# Reading a nanobody interface with an Rrf2 family regulator

The starting design is a 121-residue nanobody (VHH) that sets its CDR loops against a largely helical surface of an Rrf2 family transcriptional regulator from Candidatus Magasanikbacteria. Every structure and binding outcome here comes from computation, and none is measured.

Target sequence: MFLINKQVDYAVQFLLVLASLPKKESLSLRIFSQNRNISFLFLQKIARALKAAGFIDASKGVRGGYFLKVDSQEITLKTVVEALEGKYNALACMKDSYDCPVTQLCLSKNVLSQVQMDILHTMEKYTLSKMATYK

Starting nanobody: QVQLQESGGGLVQAGGSLRLSCAASGRTDSIYVMGWFRQAPGKEREFVAAILLSLDFTNYADSVKGRFTISRDNAKNTVYLQMNSLKPEDTAVYYCAARKSLLAYDGYDYWGQGTQVTVSS

The two are predicted to dock like this:
Amino acid sequence: MFLINKQVDYAVQFLLVLASLPKKESLSLRIFSQNRNISFLFLQKIARALKAAGFIDASKGVRGGYFLKVDSQEITLKTVVEALEGKYNALACMKDSYDCPVTQLCLSKNVLSQVQMDILHTMEKYTLSKMATYK
Amino acid sequence: QVQLQESGGGLVQAGGSLRLSCAASGRTDSIYVMGWFRQAPGKEREFVAAILLSLDFTNYADSVKGRFTISRDNAKNTVYLQMNSLKPEDTAVYYCAARKSLLAYDGYDYWGQGTQVTVSS
């Protein structure tokens, strides 16, 4: 299972570019698609998810495009992954809506809950600002 | 902690070309964006071009698009501004700047001393 995949990679790149733009500038998905050689249709899917999560919004007017809606420090690898893939759960029985028939006796759930928390904590440390320091 | 040194300015005739260089030294590993600004006499400092170092994504002011190109040399921590088809209106002091903050345009953290570019008719 690849929690961090091409969708996440492209989403981070798009957000980094939006954050680098001059104030109040927006970026066309077609321009970004051509510059990074990424499928336009794939980027539309990513942009829709990021907009639904409140990270970006569509620019009105003739040129269109997207701009960063929130402070870059409010965006983390965890929140990007959640916007694209939903909440991370190591096992199905860790989902909020799941009732495990053996919960009282499940030793593996306790260990994997701790692993899940450690993974989420690690991803939360990677703000967009921190991710930008990696070249 | 970061020092920026511009070079390459000078006097050139309209239609000519110049290449500005900006060498970064010190703790450069934290730099997110490098860019060029300019200030003509009696005018406010204005954005010219920037490069996002992690992705080599470039952005330009409308007034210089198609004439100016920003680039970099990773091996030397150096950023360049190739200026072609120069006009008298491009006459200004050109400043190299570096930014470690990702926040939307709240300013650049490091600035060079500036280099004069003069374009004669």
């Amino acid at each position: 299972m690849f929690l961090i995949n091409k969708q996440v990679d492209y989403a981070v790149q798009f957000l980094l570019v939006l954050a680098s733009l001059p104030k109040k500038e927006s970026l066309s998905l077609r321009i970004f698609s051509q510059n990074r050689n990424i499928s336009f249709l794939f980027l539309q899917k990513i942009a829709r998810a990021l907009k639904a999560a409140g990270f970006i919004d569509a620019s009105k007017g003739v040129r269109g495009g997207y701009f960063l809606k929130v402070d870059s420090q409010e965006i983390t690898l965890k929140t990007v992954v959640e916007a694209l893939e939903g909440k991370y759960n190591a096992l199905a029985c860790m989902k909020d809506s799941y009732d495990c028939p053996v919960t009282q006796l499940c030793l593996s759930k306790n260990v994997l809950s701790q692993v899940q928390m450690d993974i989420l904590h690690t991803m939360e440390k990677y703000t967009l600002s921190k991710m930008a320091t990696y070249k | 902690q970061v020092q920026l040194q511009e070079s390459g300015g000078g006097l050139v005739q309209a239609g000519g070309s110049l290449r500005l260089s900006c060498a970064a030294s010190g703790r450069t590993d934290s730099i997110y964006v490098m860019g060029w600004f300019r200030q003509a006499p009696g005018k406010e400092r204005e954005f010219v071009a920037a490069i996002l170092l992690s992705l080599d994504f470039t952005n330009y002011a409308d007034s210089v698009k198609g004439r100016f190109t920003i680039s970099r040399d990773n091996a030397k921590n150096t950023v360049y501004l190739q200026m072609n088809s120069l006009k008298p209106e491009d006459t200004a002091v050109y400043y190299c700047a570096a930014r470690k903050s990702l926040l939307a345009y709240d300013g650049y953290d490091y600035w060079g001393q500036g280099t004069q570019v003069t374009v004669s008719s």

Numbering runs sequentially along each chain and follows no antibody scheme. The binder's CDR2 lies along the target helix bearing Q13, L16, V17 and S20 and reaches N35 and R36. CDR1 meets the target's L16, S20 and A132, while CDR3 extends to K23, D71, L128 and S129. Each variant mutates the parent sequence, the best design up to that point.

## L to F at position 53

The binder's L53, in CDR2, only grazes the target's K135. Is the phenylalanine variant predicted to be a better binder than the parent sequence?

No, it is predicted to be poorer, and leucine stays. The variant cannot be placed reliably on the target. The ring may be too bulky here, but so faint an original contact explains little.

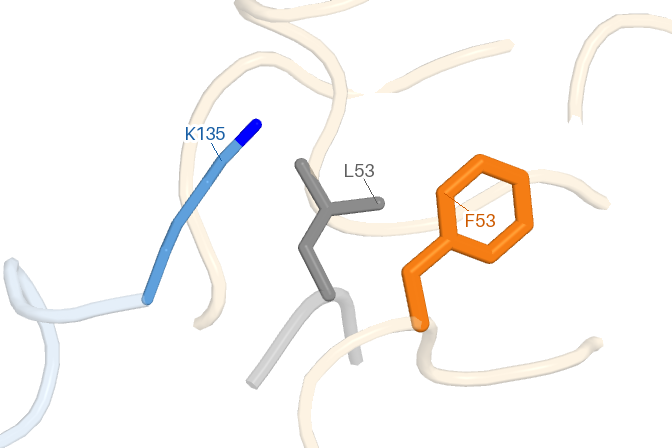
L to F at position 53 near the target's K135, with the old side chain gray, the new one orange and target residues blue. In every panel, a dashed line is a polar contact in that particular model; the discussion ignores those that don't recur across predictions.

## L to S at position 103

In CDR3, L103 rests against the target's D71. Is the serine variant expected to be worse at binding?

No, it is predicted to be better and becomes the parent sequence. S103 hydrogen-bonds through backbone to the target's S72 and lies against Q73, although the binder's L102 leaves A132. A small polar residue probably suits this polar patch better than a greasy one.

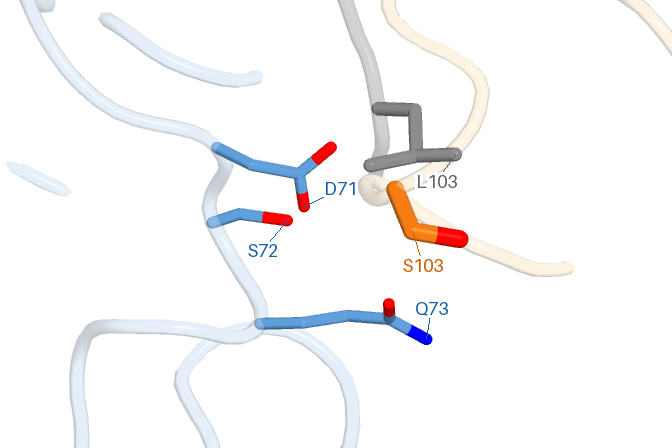
L to S at position 103, with the target's D71, S72 and Q73.

## F to H at position 57

F57, in CDR2, nestles against the target's V17, L27 and N35. Does predicted binding rise with histidine?

No, it falls steeply, and phenylalanine is kept. No dependable binding arrangement emerges. Histidine is still a ring, but smaller and more polar, so it is probably a poor partner for valine and leucine.

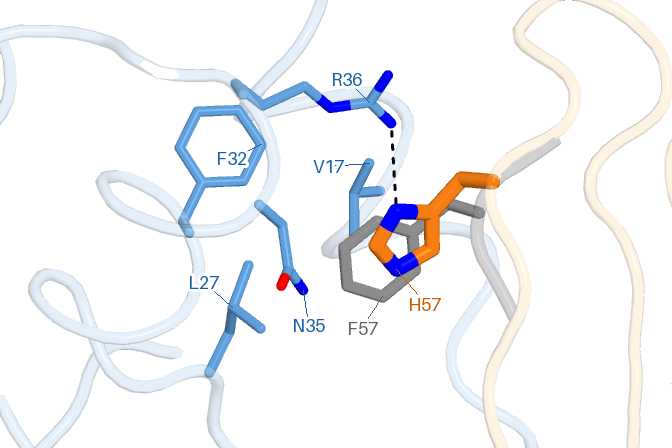
F to H at position 57, with the target's V17, L27, F32, N35 and R36.

## L to I at position 52

L52, also in CDR2, presses on the target's L16, V17 and S20. Does isoleucine cost anything in predicted binding?

Yes, a great deal, so leucine remains. The model finds no convincing fit for the variant. The two residues are equally large and similarly hydrophobic, which points to shape: isoleucine branches nearer the backbone and may sit badly against this helix.

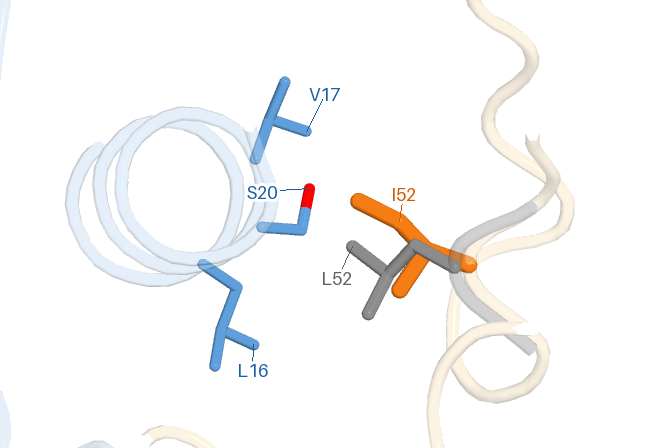
L to I at position 52, with the target's L16, V17 and S20.

## D to S at position 106

D106, in CDR3, lies against the target's K23 and hydrogen-bonds to its backbone. Would serine be a gain or a loss for predicted binding?

Neither one, and the parent sequence stands. S106 makes no lasting target contact, while the binder's L102 picks up S20. Either that compensates or the link to K23 contributes little.

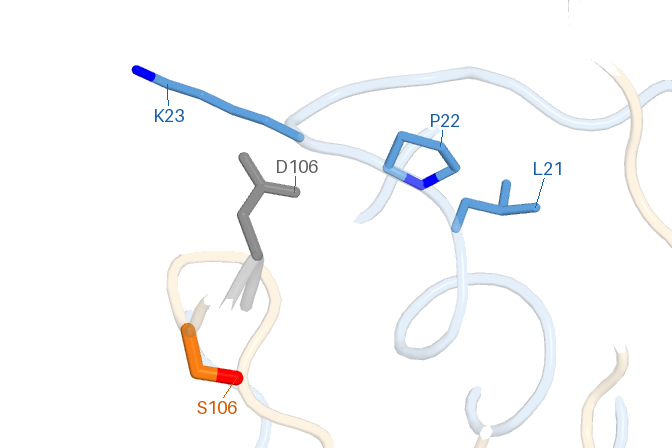
D to S at position 106, with the target's L21, P22 and K23.

## D to N at position 106

Asparagine keeps the shape of D106, which touches the target's K23, but removes its charge. Is this variant a better binder in the model?

No, the two are on par, and aspartate stays. N106 hydrogen-bonds to the target's L21 backbone and touches P22 and K23. The binder's Y32 also gains contact with S20 and a hydrogen bond to the L16 backbone. Extra contacts evidently need not improve the prediction.

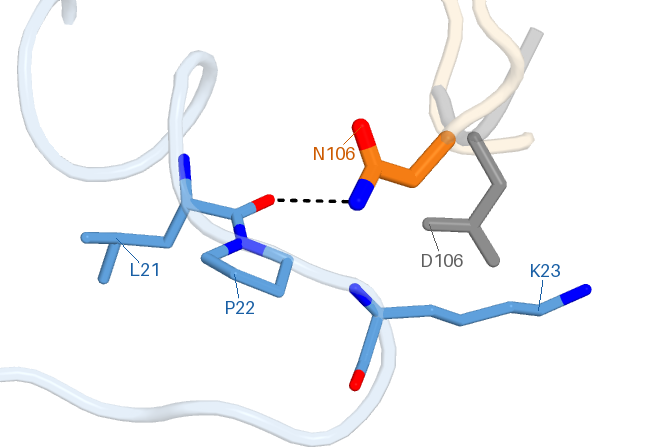
D to N at position 106, with the target's L21, P22 and K23.

## T to P at position 58

T58, in CDR2, has no consistent contact with the target. Is the proline variant predicted to bind worse?

No, it is far better in the prediction and becomes the parent sequence. P58 merely brushes the target's N35, but the binder's F57 gains R36 and L102 gains S20. The binder's R72 also no longer sits near the like-charged K135 of the target. Proline restricts the backbone, so it may help indirectly by holding CDR2 in a favorable shape.

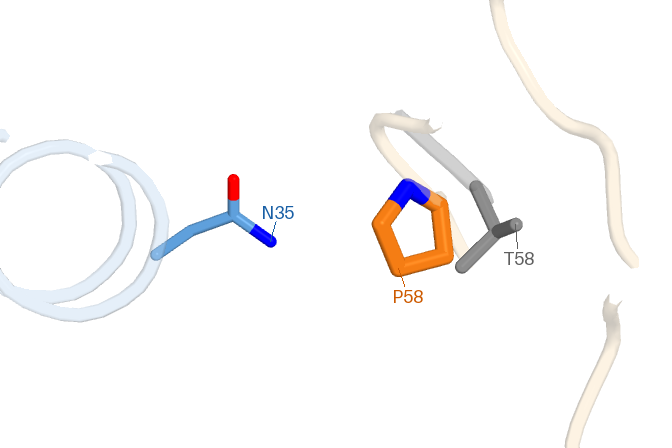
T to P at position 58, with the target's N35.

## D to E at position 106

D106 still leans on the target's K23. Does predicted binding rise with the longer acid, glutamate?

No, it stays flat, and the mutation is dropped. E106 keeps the negative charge but has no stable hold on the target, again suggesting that this contact matters little.

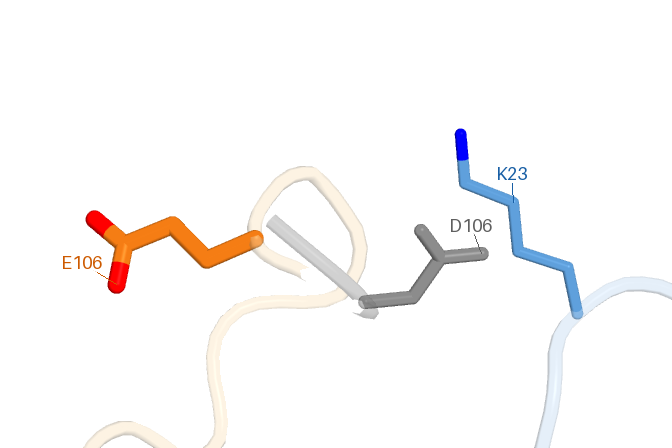
D to E at position 106, with the target's K23.

## Y to L at position 32

In the current parent sequence, Y32 of CDR1 lies against the target's S129, A132 and T133 and hydrogen-bonds to the S129 backbone. Does leucine cost any predicted binding?

No, the variant gains, and it is carried forward. L32 touches the same residues without the hydrogen bond, while the binder's L102 now meets S129 and bonds to it through backbone. The smaller side chain may let CDR3 settle closer to this helix.

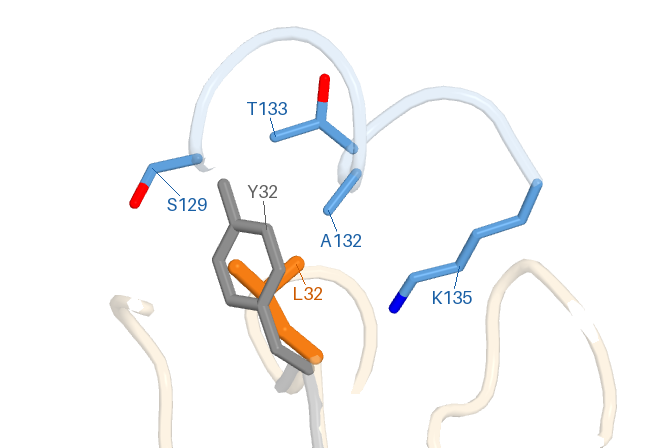
Y to L at position 32, with the target's S129, A132, T133 and K135.

## D to I at position 106

D106 now forms a salt bridge with the target's K23 as well as touching it. Would hydrophobic isoleucine be a predicted gain or loss?

Neither, so the parent sequence is unchanged. I106 makes no persistent contact, but the binder's S103 hydrogen-bonds to the target's D71, and Y105 settles against that residue. CDR3 seems able to trade one polar attachment for another.

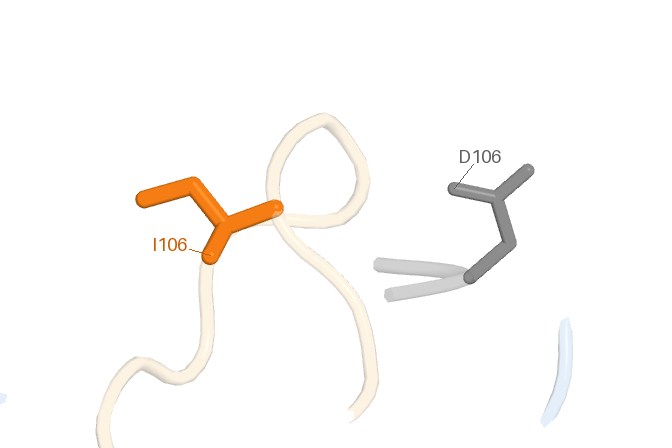
D to I at position 106, with the old binder laid onto the new pose and no target residue close enough to draw.

## Y to M at position 105

Y105, in CDR3, rests on the target's K23. Is the methionine variant expected to be the better binder?

No, they are predicted to be on par, and tyrosine stays. M105 only skims the target's D71, so an aromatic ring against K23 appears dispensable.

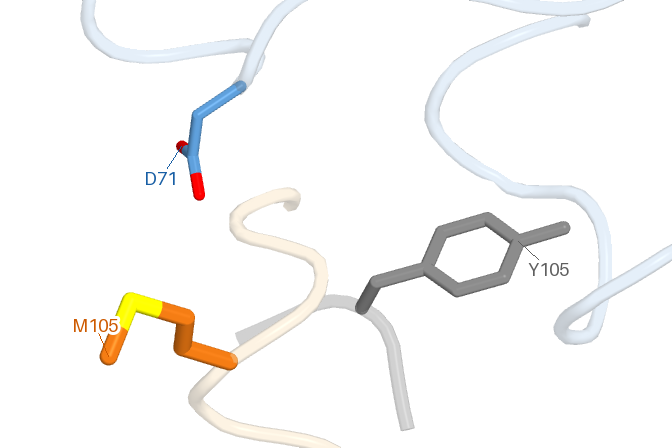
Y to M at position 105, with the target's D71 and the old binder laid onto the new pose.

## R to K at position 99

R99, in CDR3, now makes only glancing contact with the target's A19, S20 and L21. Is the lysine variant worse at binding in the model?

No, they are comparable, and arginine is retained. K99 preserves the charge but has no regular target contact. Arginine probably had little to lose.

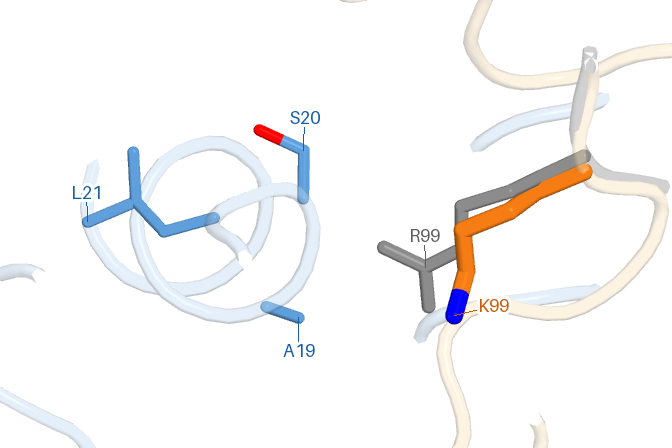
R to K at position 99, with the target's A19, S20 and L21.

## F to S at position 57

The binder's F57 now spans the target's V17, L27, F32, N35 and R36. Does predicted binding rise with serine?

No, it falls sharply, and phenylalanine stays. S57 scarcely reaches V17 and R36 and loses the rest. Together with the histidine result, this suggests that the site needs a large nonpolar side chain.

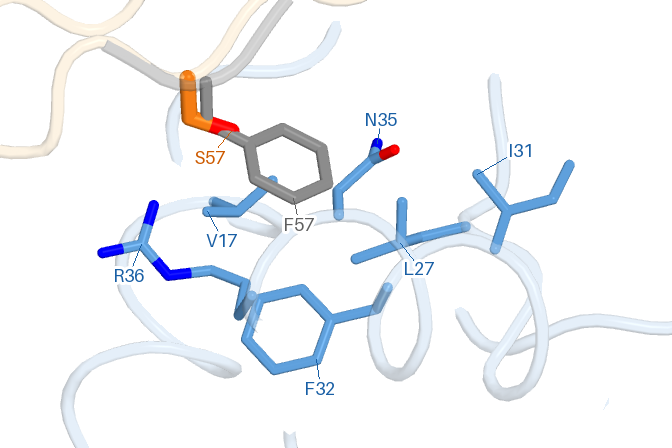
F to S at position 57, with the target's V17, L27, I31, F32, N35 and R36.

## L to K at position 102

L102, in CDR3, sits against the target's A19, S20 and S129, with backbone hydrogen bonds to S72 and S129. Does lysine cost anything in predicted binding?

Yes, the loss is large, and leucine is kept. K102 just grazes the target's Q73 and S129. The binder's S103 lets go of S72 and Q73, and S54 leaves A132. A charge is probably hard to bury between these helices.

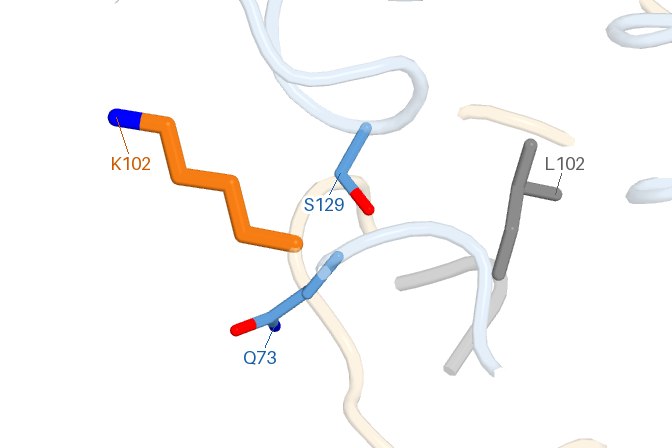
L to K at position 102, with the target's Q73 and S129 and the old binder laid onto the new pose.

## D to S at position 106, with L32 and P58 present

In this parent sequence, D106 touches the target's K23 and forms a salt bridge with it. Would serine be a predicted gain or loss here?

Neither one, and aspartate remains. S106 has no lasting contact, while the binder's S103 and Y105 engage the target's D71. The same shift occurs with isoleucine, so it probably follows from removing aspartate.

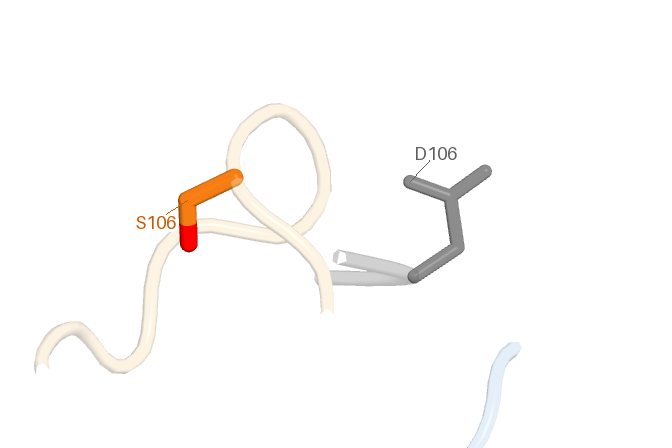
D to S at position 106, with the old binder laid onto the new pose and no target residue near enough to show.

## L to F at position 102

L102 contacts the target's A19, S20 and S129 and bonds through backbone to S72 and S129. Is the phenylalanine variant predicted to be a better binder?

No, they are on par, and leucine stays. F102 keeps the target's A19, S20 and S129 and adds L128 and A132. It loses the bond to S72, and the binder's S103 releases S72 and Q73. Wider hydrophobic contact may offset those losses, which lysine cannot do.

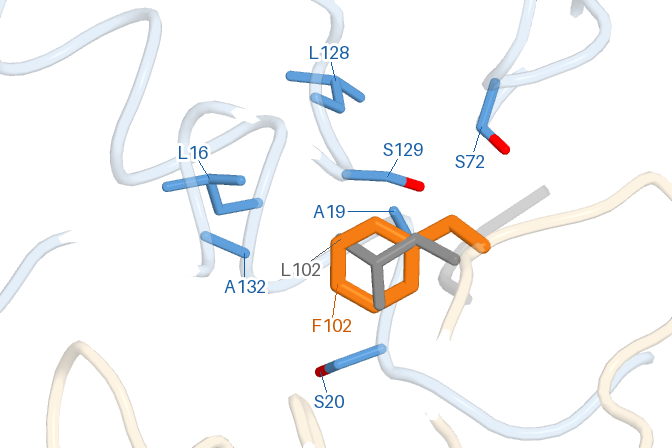
L to F at position 102, with the target's L16, A19, S20, S72, L128, S129 and A132.

## The resulting design

The best design carries L to S at position 103, T to P at position 58 and Y to L at position 32. It is predicted to bind far better than the start, with a confidently modelled interface.

Final nanobody: QVQLQESGGGLVQAGGSLRLSCAASGRTDSILVMGWFRQAPGKEREFVAAILLSLDFPNYADSVKGRFTISRDNAKNTVYLQMNSLKPEDTAVYYCAARKSLSAYDGYDYWGQGTQVTVSS

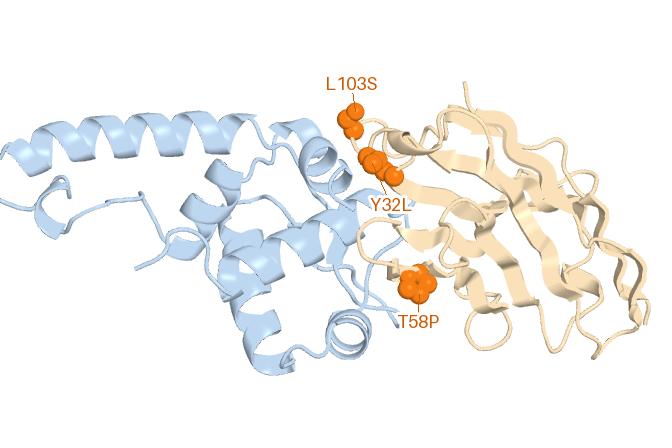
The whole final complex, with the target pale blue, the binder pale orange and the side chains that differ from the start as orange spheres.

## What this target wants from a binder

The predictions favor an interface carried by hydrophobic residues at binder positions 52, 57 and 102. Position 52 prefers leucine against the target's L16, V17 and S20. Position 57 prefers phenylalanine against V17, L27 and F32, and position 102 accepts leucine or phenylalanine between A19, S20 and S129.

Around these anchors, the predictions favor proline at 58, leucine over tyrosine at 32, and a small polar serine at 103 beside the target's S72 and Q73. Positions 99, 105 and 106 tolerate every replacement tried, and the salt bridge to the target's K23 appears optional.

The choices predicted to weaken binding, and so to be avoided, are isoleucine at 52, phenylalanine at 53, smaller polar residues at 57 and a charged lysine at 102.